# Side-chain changes in an antibody Fv designed against SdhE

The starting design was an antibody Fv modelled against a largely helical surface of SdhE, an FAD assembly factor from Pseudomonadota. Every structure and binding effect described here was computed, not measured.

Target: MTEQLNRLRWRCRRGMLELDAWLEGFLDTAFGHLDPVEQAAFGRLVEQEDMDLYAWLTGQASPPAEFQAVIEKIRKVTSR

Starting design: VH: QVQLQQSGADLVRPGASVKLSCTASGFTITLHYMHWVKQRPEQGLEWIGRIFPADGDTKYAPKFQDKATLTADTSSNTAYLQLSSLTSEDTAVYYCGRLRYKSSWGQGTTLTVSS VL: DIVMTQSQKLMSTSVGDRVSITCKASQIVNDWLAWYQQKPGQSPKPLIYLASNRQTGVPDRFTGSGSGTDFTLTINNVQSDDLADYFCLQEYQTPLTFGAGTKLELK

The two are predicted to dock like this:
Amino acid sequence: MTEQLNRLRWRCRRGMLELDAWLEGFLDTAFGHLDPVEQAAFGRLVEQEDMDLYAWLTGQASPPAEFQAVIEKIRKVTSR
Amino acid sequence: QVQLQQSGADLVRPGASVKLSCTASGFTITLHYMHWVKQRPEQGLEWIGRIFPADGDTKYAPKFQDKATLTADTSSNTAYLQLSSLTSEDTAVYYCGRLRYKSSWGQGTTLTVSS
Amino acid sequence: DIVMTQSQKLMSTSVGDRVSITCKASQIVNDWLAWYQQKPGQSPKPLIYLASNRQTGVPDRFTGSGSGTDFTLTINNVQSDDLADYFCLQEYQTPLTFGAGTKLELK
């Protein structure tokens, strides 16, 4: 559990200020409360390309169906 | 000092609807799943469903799909359970709760459905 | 739905004893298993989350163990205050499901 969480946190650090804030913020607040399916989806999400993540989180593009729910939660938890 | 304060006991007639409330202090419900559980005398605990208040995402146990409606008001930090078309089978104690790490449950609301 | 079975409905014990309460899941739930204590007229009190982690303020004589499908709550040095009903809950898959409970009483 702790090793898995540490690896997720490492993957959330992309070197883009806005992505790092969204992903690490979500990991530190809501992630632990999600069910196993949702946690797995977040794990796959952080493996995606930075520009795709940015476009989905800013609403510039629609995320794939498997990520729609987790993207919406990240936006609602970490944004205004 | 996470606390969940539930609405008081209620006595209602069959066929009516009721809305039970659960107000949180010590944390913001927006960031958590809020769960509802039913307990009848000599029965086990039954999970009704959960809501994620930030986006309104809900899931219900199948037996409560047509009985219960979960809502939340993030501005008042309150979750709600609405029960419709009440029957004697709905007589129970209802709990709201936050689960997992730092789990906390409300004190329970006793609902009595009597003809 | 995942069925949680607590095969012992009632266990008799004495103060100072060690007791083990078991809970079995009908499917693998990994570590997503919680234990609760409930006394008459009270709401359930959280004891253990993720199979083995004690909630804040729970005495260390309460120990959770197991993984997958078979789980155990062990109470060392039973106190009179520990006499209660004990429930397991799987949090792996919705609908979340509880065991039927095990009542712990004095001999």
């Amino acid at each position: 559990m702790t090793e898995q969480l540490n690896r997720l946190r490492w993957r959330c650090r992309r070197g883009m200020l806005e992505l790092d804030a969204w992903l690490e913020g979500f990991l530190d607040t809501a992630f632990g409360h999600l069910d196993p399916v949702e946690q797995a989806a977040f794990g796959r999400l952080v493996e995606q390309e930075d520009m795709d993540l940015y476009a989905w989180l800013t609403g510039q593009a629609s995320p794939p169906a498997e990520f729609q729910a987790v993207i919406e939660k990240i936006r609602k938890v970490t944004s205004r | 000092q996470v606390q969940l304060q539930q609405s008081g006991a209620d006595l209602v007639r069959p066929g009516a609807s009721v809305k039970l409330s659960c107000t949180a202090s010590g944390f913001t419900i927006t960031l958590h799943y809020m769960h509802w559980v039913k307990q009848r005398p000599e029965q086990g605990l039954e999970w009704i469903g959960r809501i994620f208040p930030a986006d309104g995402d809900t899931k219900y146990a199948p037996k409560f799909q047509d009985k219960a409606t979960l809502t939340a008001d993030t501005s008042s930090n309150t979750a709600y359970l609405q029960l419709s078309s009440l029957t004697s089978e709905d007589t129970a104690v209802y709990y709201c709760g936050r689960l997992r790490y730092k789990s906390s449950w409300g004190q329970g609301t006793t609902l009595t459905v009597s003809s | 739905d995942i069925v949680m079975t607590q095969s012992q409905k009632l266990m008799s014990t004495s103060v100072g004893d060690r007791v083990s309460i078991t809970c079995k899941a009908s499917q693998i739930v990994n570590d997503w298993l919680a234990w609760y204590q409930q006394k008459p007229g009270q709401s359930p009190k959280p004891l253990i989350y993720l199979a083995s982690n004690r909630q804040t303020g729970v005495p260390d004589r309460f120990t959770g163990s197991g993984s997958g499908t078979d789980f155990t709550l062990t109470i060392n040095n039973v106190q009179s205050d520990d006499l209660a009903d004990y429930f397991c809950l799987q949090e792996y898959q919705t609908p979340l499901t509880f065991g039927a409970g095990t009542k712990l009483e004095l001999k």

HC and LC mark the binder's heavy and light chains, each numbered sequentially.

HC H32, Y33, R50 and R100 met the target stretch from H33 to E38, while LC W32 and Y92 rested on target P36. Nearby, HC L31, F52, D55 and D57 faced the target helix carrying K73, K76 and V77. This design served as the first lead.

## 1. HC F52G

HC F52, in CDR-H2, lay against target K73 and V77. With glycine there, the candidate ranked far lower than the current lead and had no reliable placement. Removing the ring probably emptied a nonpolar contact.

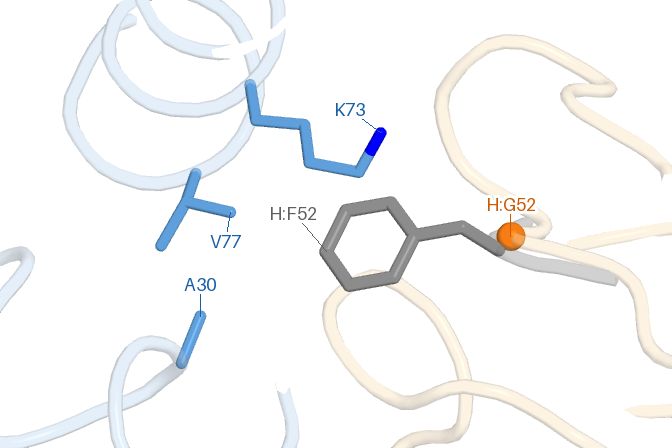
HC F52G on the earlier pose near target A30, K73 and V77, with the old side chain gray, the new residue orange and the target blue. The close-ups each come from a single predicted structure, whose polar contacts are dashed; the text follows the consensus of the predictions, so the two can differ.

## 2. HC F52H

Histidine next replaced the same ring beside target K73 and V77. It was predicted to destabilize the complex greatly, leaving the pose uncertain. A smaller, more polar ring may be a poor partner for valine and the hydrocarbon stem of lysine.

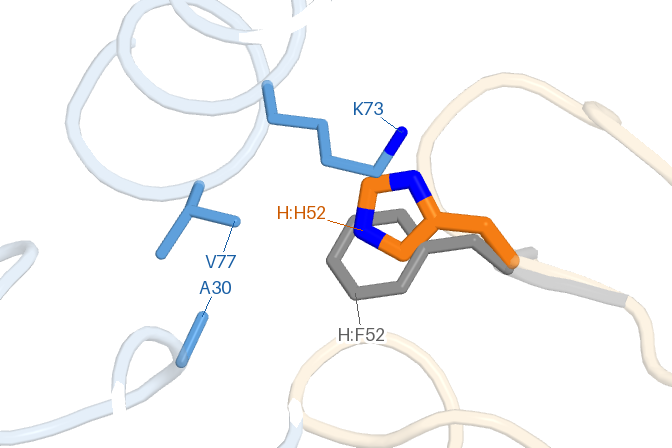
HC F52H on the earlier pose, with target A30, K73 and V77.

## 3. HC H32Q

HC H32, in CDR-H1, packed against target H33 and hydrogen-bonded to it. The glutamine candidate ranked higher and became the current lead. Q32 kept the packing without the bond, which therefore seemed dispensable, although these contacts did not explain the gain.

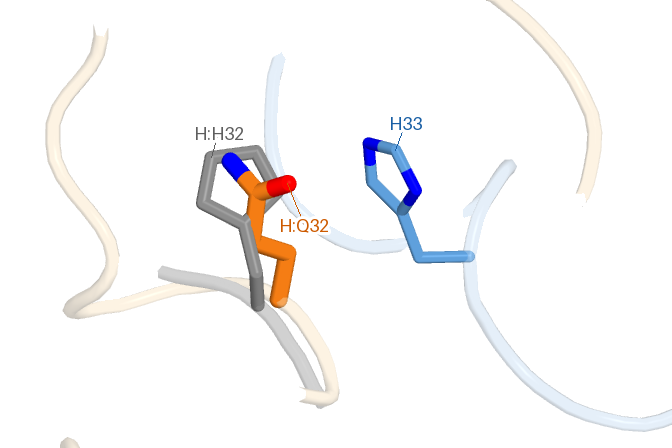
HC H32Q beside target H33.

## 4. HC Y33I

HC Y33, also in CDR-H1, rested on target L34 and E38 and hydrogen-bonded to E38. Isoleucine was far inferior by the score, with no dependable pose. It kept nonpolar character but presumably lacked the reach and hydroxyl needed to engage the glutamate.

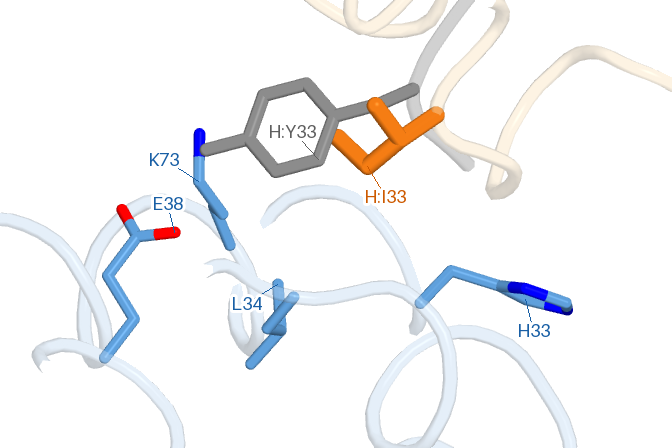
HC Y33I with target H33, L34, E38 and K73.

## 5. HC R50S

HC R50, in CDR-H2, formed salt bridges with target D35 and E38. The serine candidate was expected to be a weaker binder. It settled in a different pose, with S50 only grazing target W10, suggesting that the positive charge had helped orient the Fv.

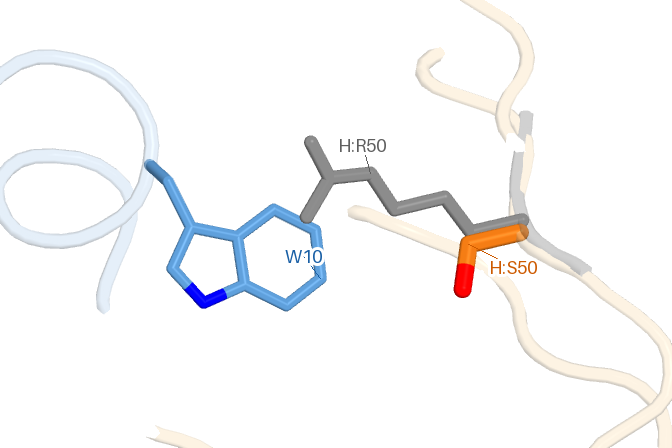
HC R50S near target W10, with the old binder laid onto the new pose.

## 6. HC A54E and HC L99N

HC A54 in CDR-H2 touched target K76, and HC L99 in CDR-H3 just brushed target H33. Together the replacements ranked far lower and gave no trustworthy pose. Glutamate near lysine might look attractive, but neither replacement was tested alone, so the cause remained open.

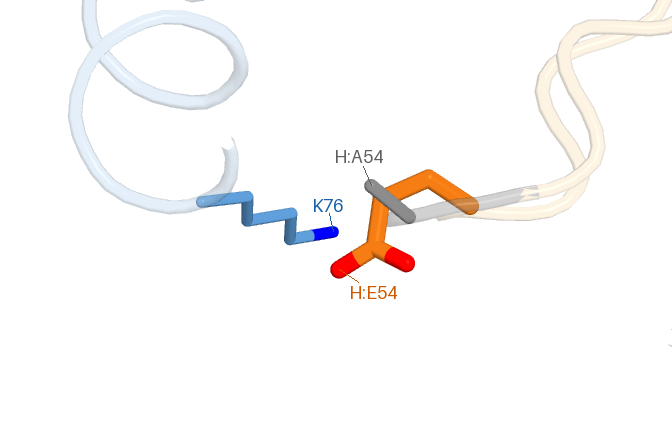
HC A54E beside target K76.

## 7. HC F52E

In the current lead, HC F52 contacted target A30 and K73. Glutamate was predicted to destabilize the complex severely, and no clear pose emerged. As with glycine and histidine, losing nonpolar surface was the likely cost, and a possible charge pair with K73 did not make up for it.

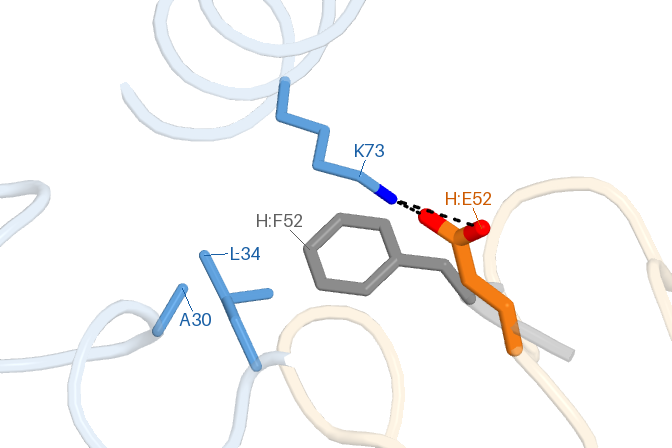
HC F52E with target A30, L34 and K73.

## 8. HC L31H

HC L31, in CDR-H1, nestled against target T29, K76 and V77. Histidine proved inferior by the score. It retained only V77, and HC A54 lost touch with target K76. The flat, polar ring perhaps fitted this patch less well than leucine.

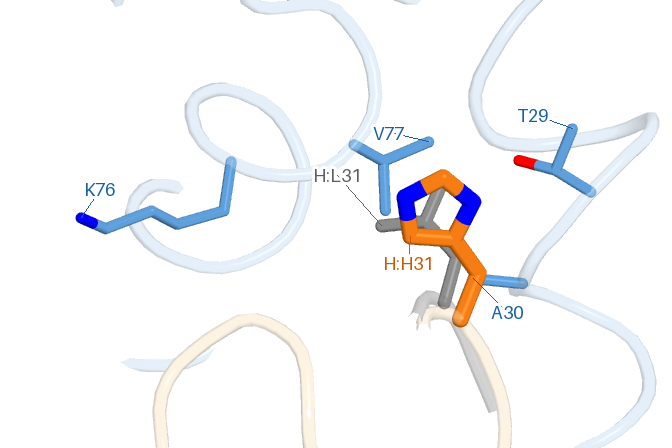
HC L31H among target T29, A30, K76 and V77.

## 9. HC R100L

HC R100, in CDR-H3, hydrogen-bonded to the backbone of target L34. The leucine candidate ranked far lower and could not be placed with confidence. Its side chain has no hydrogen-bond donor, so it probably gave up a backbone anchor.

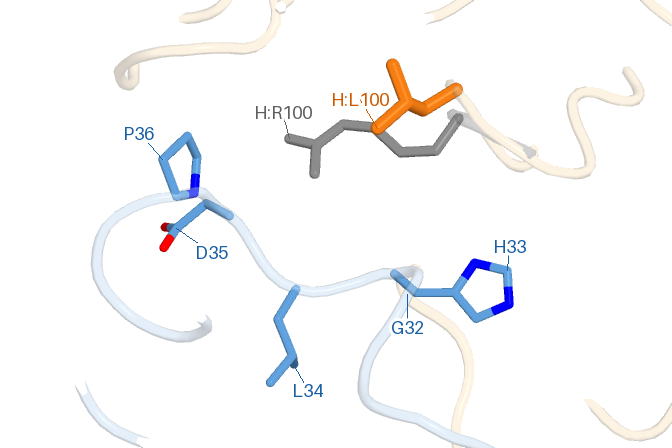
HC R100L on the earlier pose, with target G32 through P36.

## 10. HC F52D and LC W32Y

HC F52 met target A30 and K73, while LC W32 in CDR-L1 covered target P36 and Q39. This candidate was expected to be a much weaker binder, and its pose was unresolved. Given the earlier results at HC 52, aspartate was a plausible cause, but the effect of the smaller LC ring could not be separated.

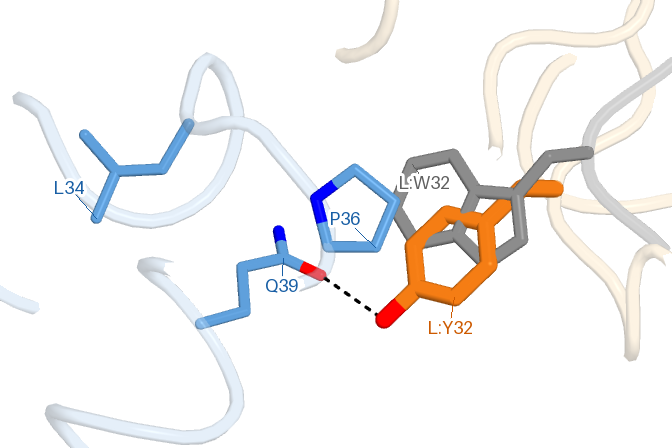
LC W32Y with target L34, P36 and Q39.

## 11. HC Y33W

Tryptophan replaced the tyrosine that lay on target L34 and bonded to E38. The candidate was far inferior by the score, without a convincing pose. An aromatic ring was apparently not enough: tryptophan is bulkier and holds its hydrogen-bond donor in a different place.

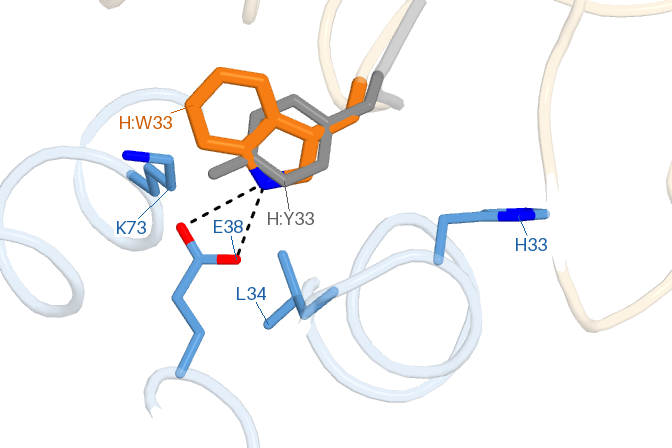
HC Y33W with target H33, L34, E38 and K73.

## 12. HC L99D and LC D31N

HC L99 made only glancing contact with target H33, and LC D31 in CDR-L1 had no persistent partner. The pair was predicted to stabilize the complex, and both were carried forward.

HC D99 packed against target H33 and hydrogen-bonded to it, while LC N31 still had no stable contact. HC R100 added a bond to the target G32 backbone, and HC D55 gained packing on target K73 and K76. HC L31 and F52 lost target T29 and A30, respectively. Aspartate is a good hydrogen-bond partner for histidine and may have helped, but its share was not isolated.

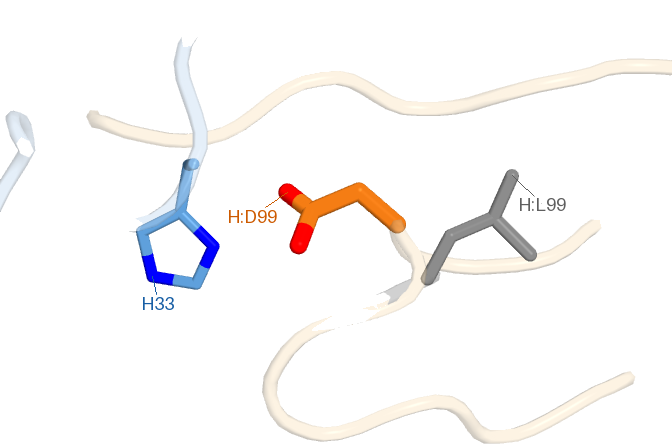
HC L99D beside target H33.

## 13. HC Q32V

HC Q32 leaned on target H33. Valine ranked higher, making this candidate the current lead.

V32 preserved that contact. HC D99 traded its packing on target H33 for an additional hydrogen bond involving backbone, HC R100 bonded to the H33 backbone, and HC F52 regained target V77. Meanwhile, HC L31 lost target V77 and HC D55 lost target E72. The compact valine may have let neighboring loops settle more favorably around H33.

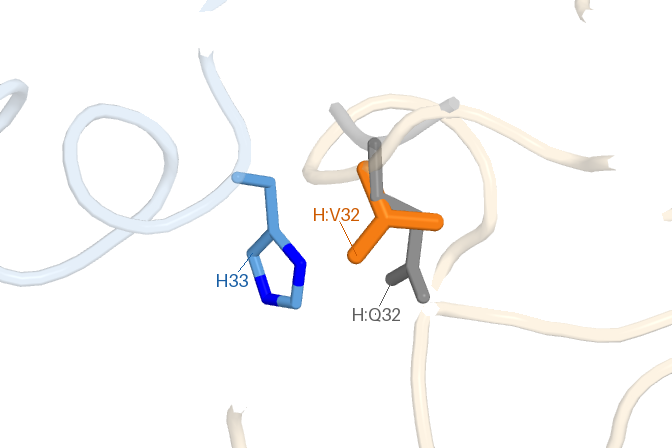
HC Q32V beside target H33.

## 14. HC Y33L and HC D99N

HC Y33 engaged target L34 and E38, and HC D99 hydrogen-bonded to target H33. The double replacement was predicted to destabilize the complex sharply and yielded no reliable pose. Losing tyrosine could have sufficed, judging by earlier candidates, so the effect of asparagine remained unknown.

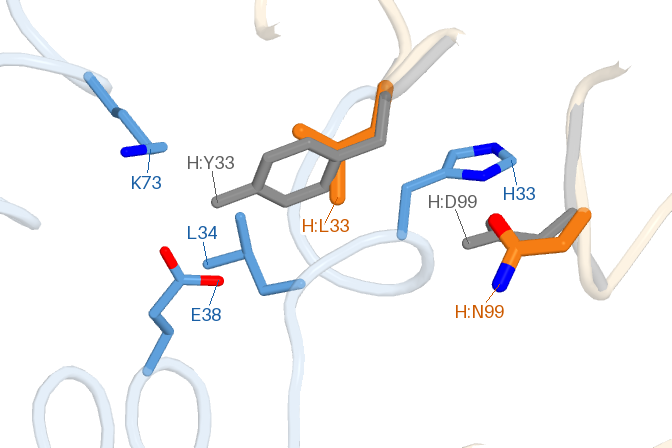
HC Y33L and D99N on the earlier pose, with target H33, L34, E38 and K73.

## 15. HC R100Y

HC R100 now packed on target H33 and bonded to the backbone of target G32, H33 and L34. Tyrosine ranked far lower. It kept the G32 bond and reached target Q39, but lost the other backbone bonds, and HC D99 exchanged its backbone bond with H33 for packing. Like leucine, tyrosine probably could not stand in for arginine's multiple donors.

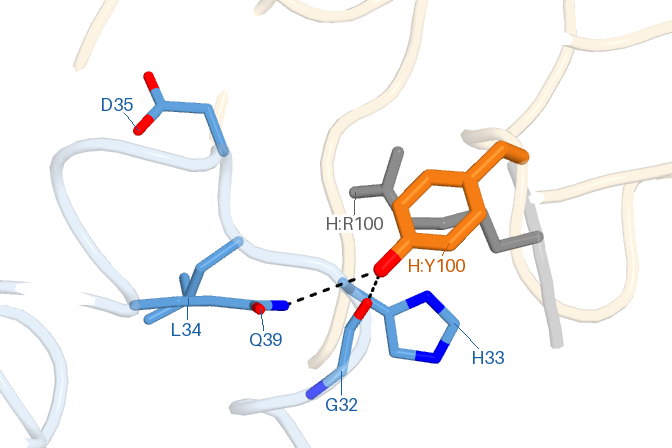
HC R100Y with target G32, H33, L34, D35 and Q39.

## 16. HC Y33N

Asparagine took the place of HC Y33 over target L34 and E38. The result was expected to be a far weaker binder. N33 bonded instead to the target H33 backbone and the pose shifted, separating LC W32 from target D35 and LC Y92 from target P36. The series suggested that this site needed tyrosine's particular combination of ring and hydroxyl.

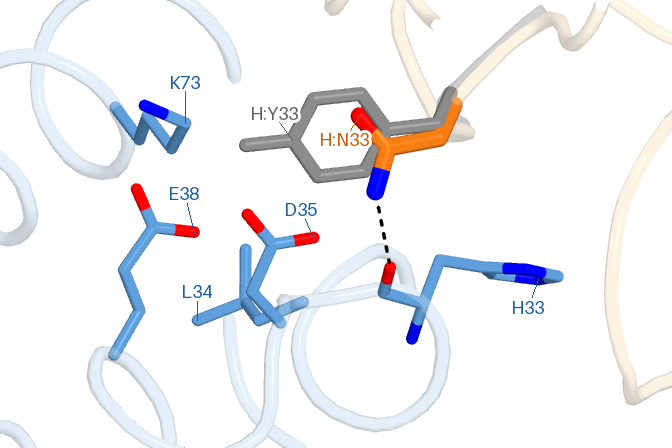
HC Y33N with target H33, L34, D35, E38 and K73.

## 17. HC D55N and LC Y92F

HC D55, in CDR-H2, packed on target K73 and formed a salt bridge with it, while LC Y92 in CDR-L3 rested on target P36. The candidate was far inferior by the score.

LC F92 still touched P36, but HC N55 left K73 to hydrogen-bond with target E72. HC Y33 gained a bond to target K73, and HC A54 lost target K76. The missing salt bridge was the likelier cause, though the two replacements were not separated.

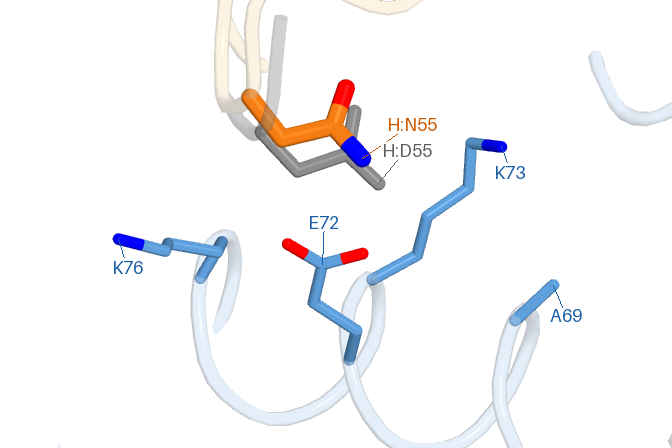
HC D55N with target A69, E72, K73 and K76.

## The final design and what SdhE favored

Candidate 13 was the best overall, carrying HC H32V (by way of glutamine), HC L99D and LC D31N. It ranked far higher than the starting design, and its interface was predicted with confidence.

Final design: VH: QVQLQQSGADLVRPGASVKLSCTASGFTITLVYMHWVKQRPEQGLEWIGRIFPADGDTKYAPKFQDKATLTADTSSNTAYLQLSSLTSEDTAVYYCGRDRYKSSWGQGTTLTVSS VL: DIVMTQSQKLMSTSVGDRVSITCKASQIVNNWLAWYQQKPGQSPKPLIYLASNRQTGVPDRFTGSGSGTDFTLTINNVQSDDLADYFCLQEYQTPLTFGAGTKLELK

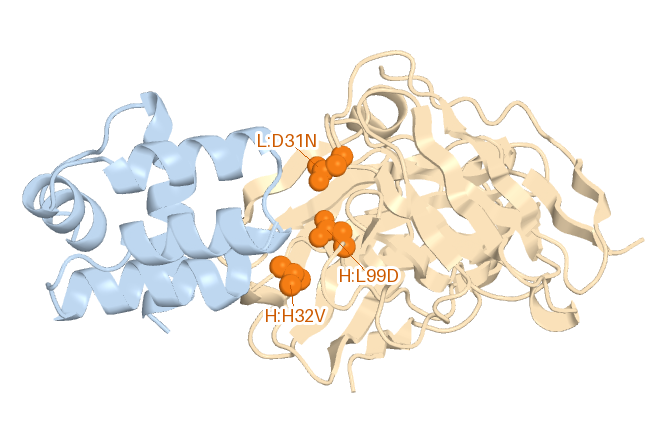
The whole final complex, with the target pale blue, the binder pale orange and side chains that differ from the start as orange spheres.

Around target H33, the predictions favored a compact valine at HC 32 and arginine at HC 100 to bond with the backbone from G32 to L34. Aspartate at HC 99 fitted this network, although it arrived with LC N31. The adjoining target residues favored tyrosine at HC 33 for L34 and E38, and a positive arginine at HC 50 for D35.

On the target's K73 helix, the models preferred phenylalanine at HC 52 and leucine over histidine at HC 31, with acidic HC D55 and D57 pairing with K73. Aromatic LC W32 and Y92 covered target P36, though neither was varied alone.

The predictions argued against glycine or polar residues at HC 52, against serine at HC 50, and against giving up HC Y33 or R100, even for another large side chain.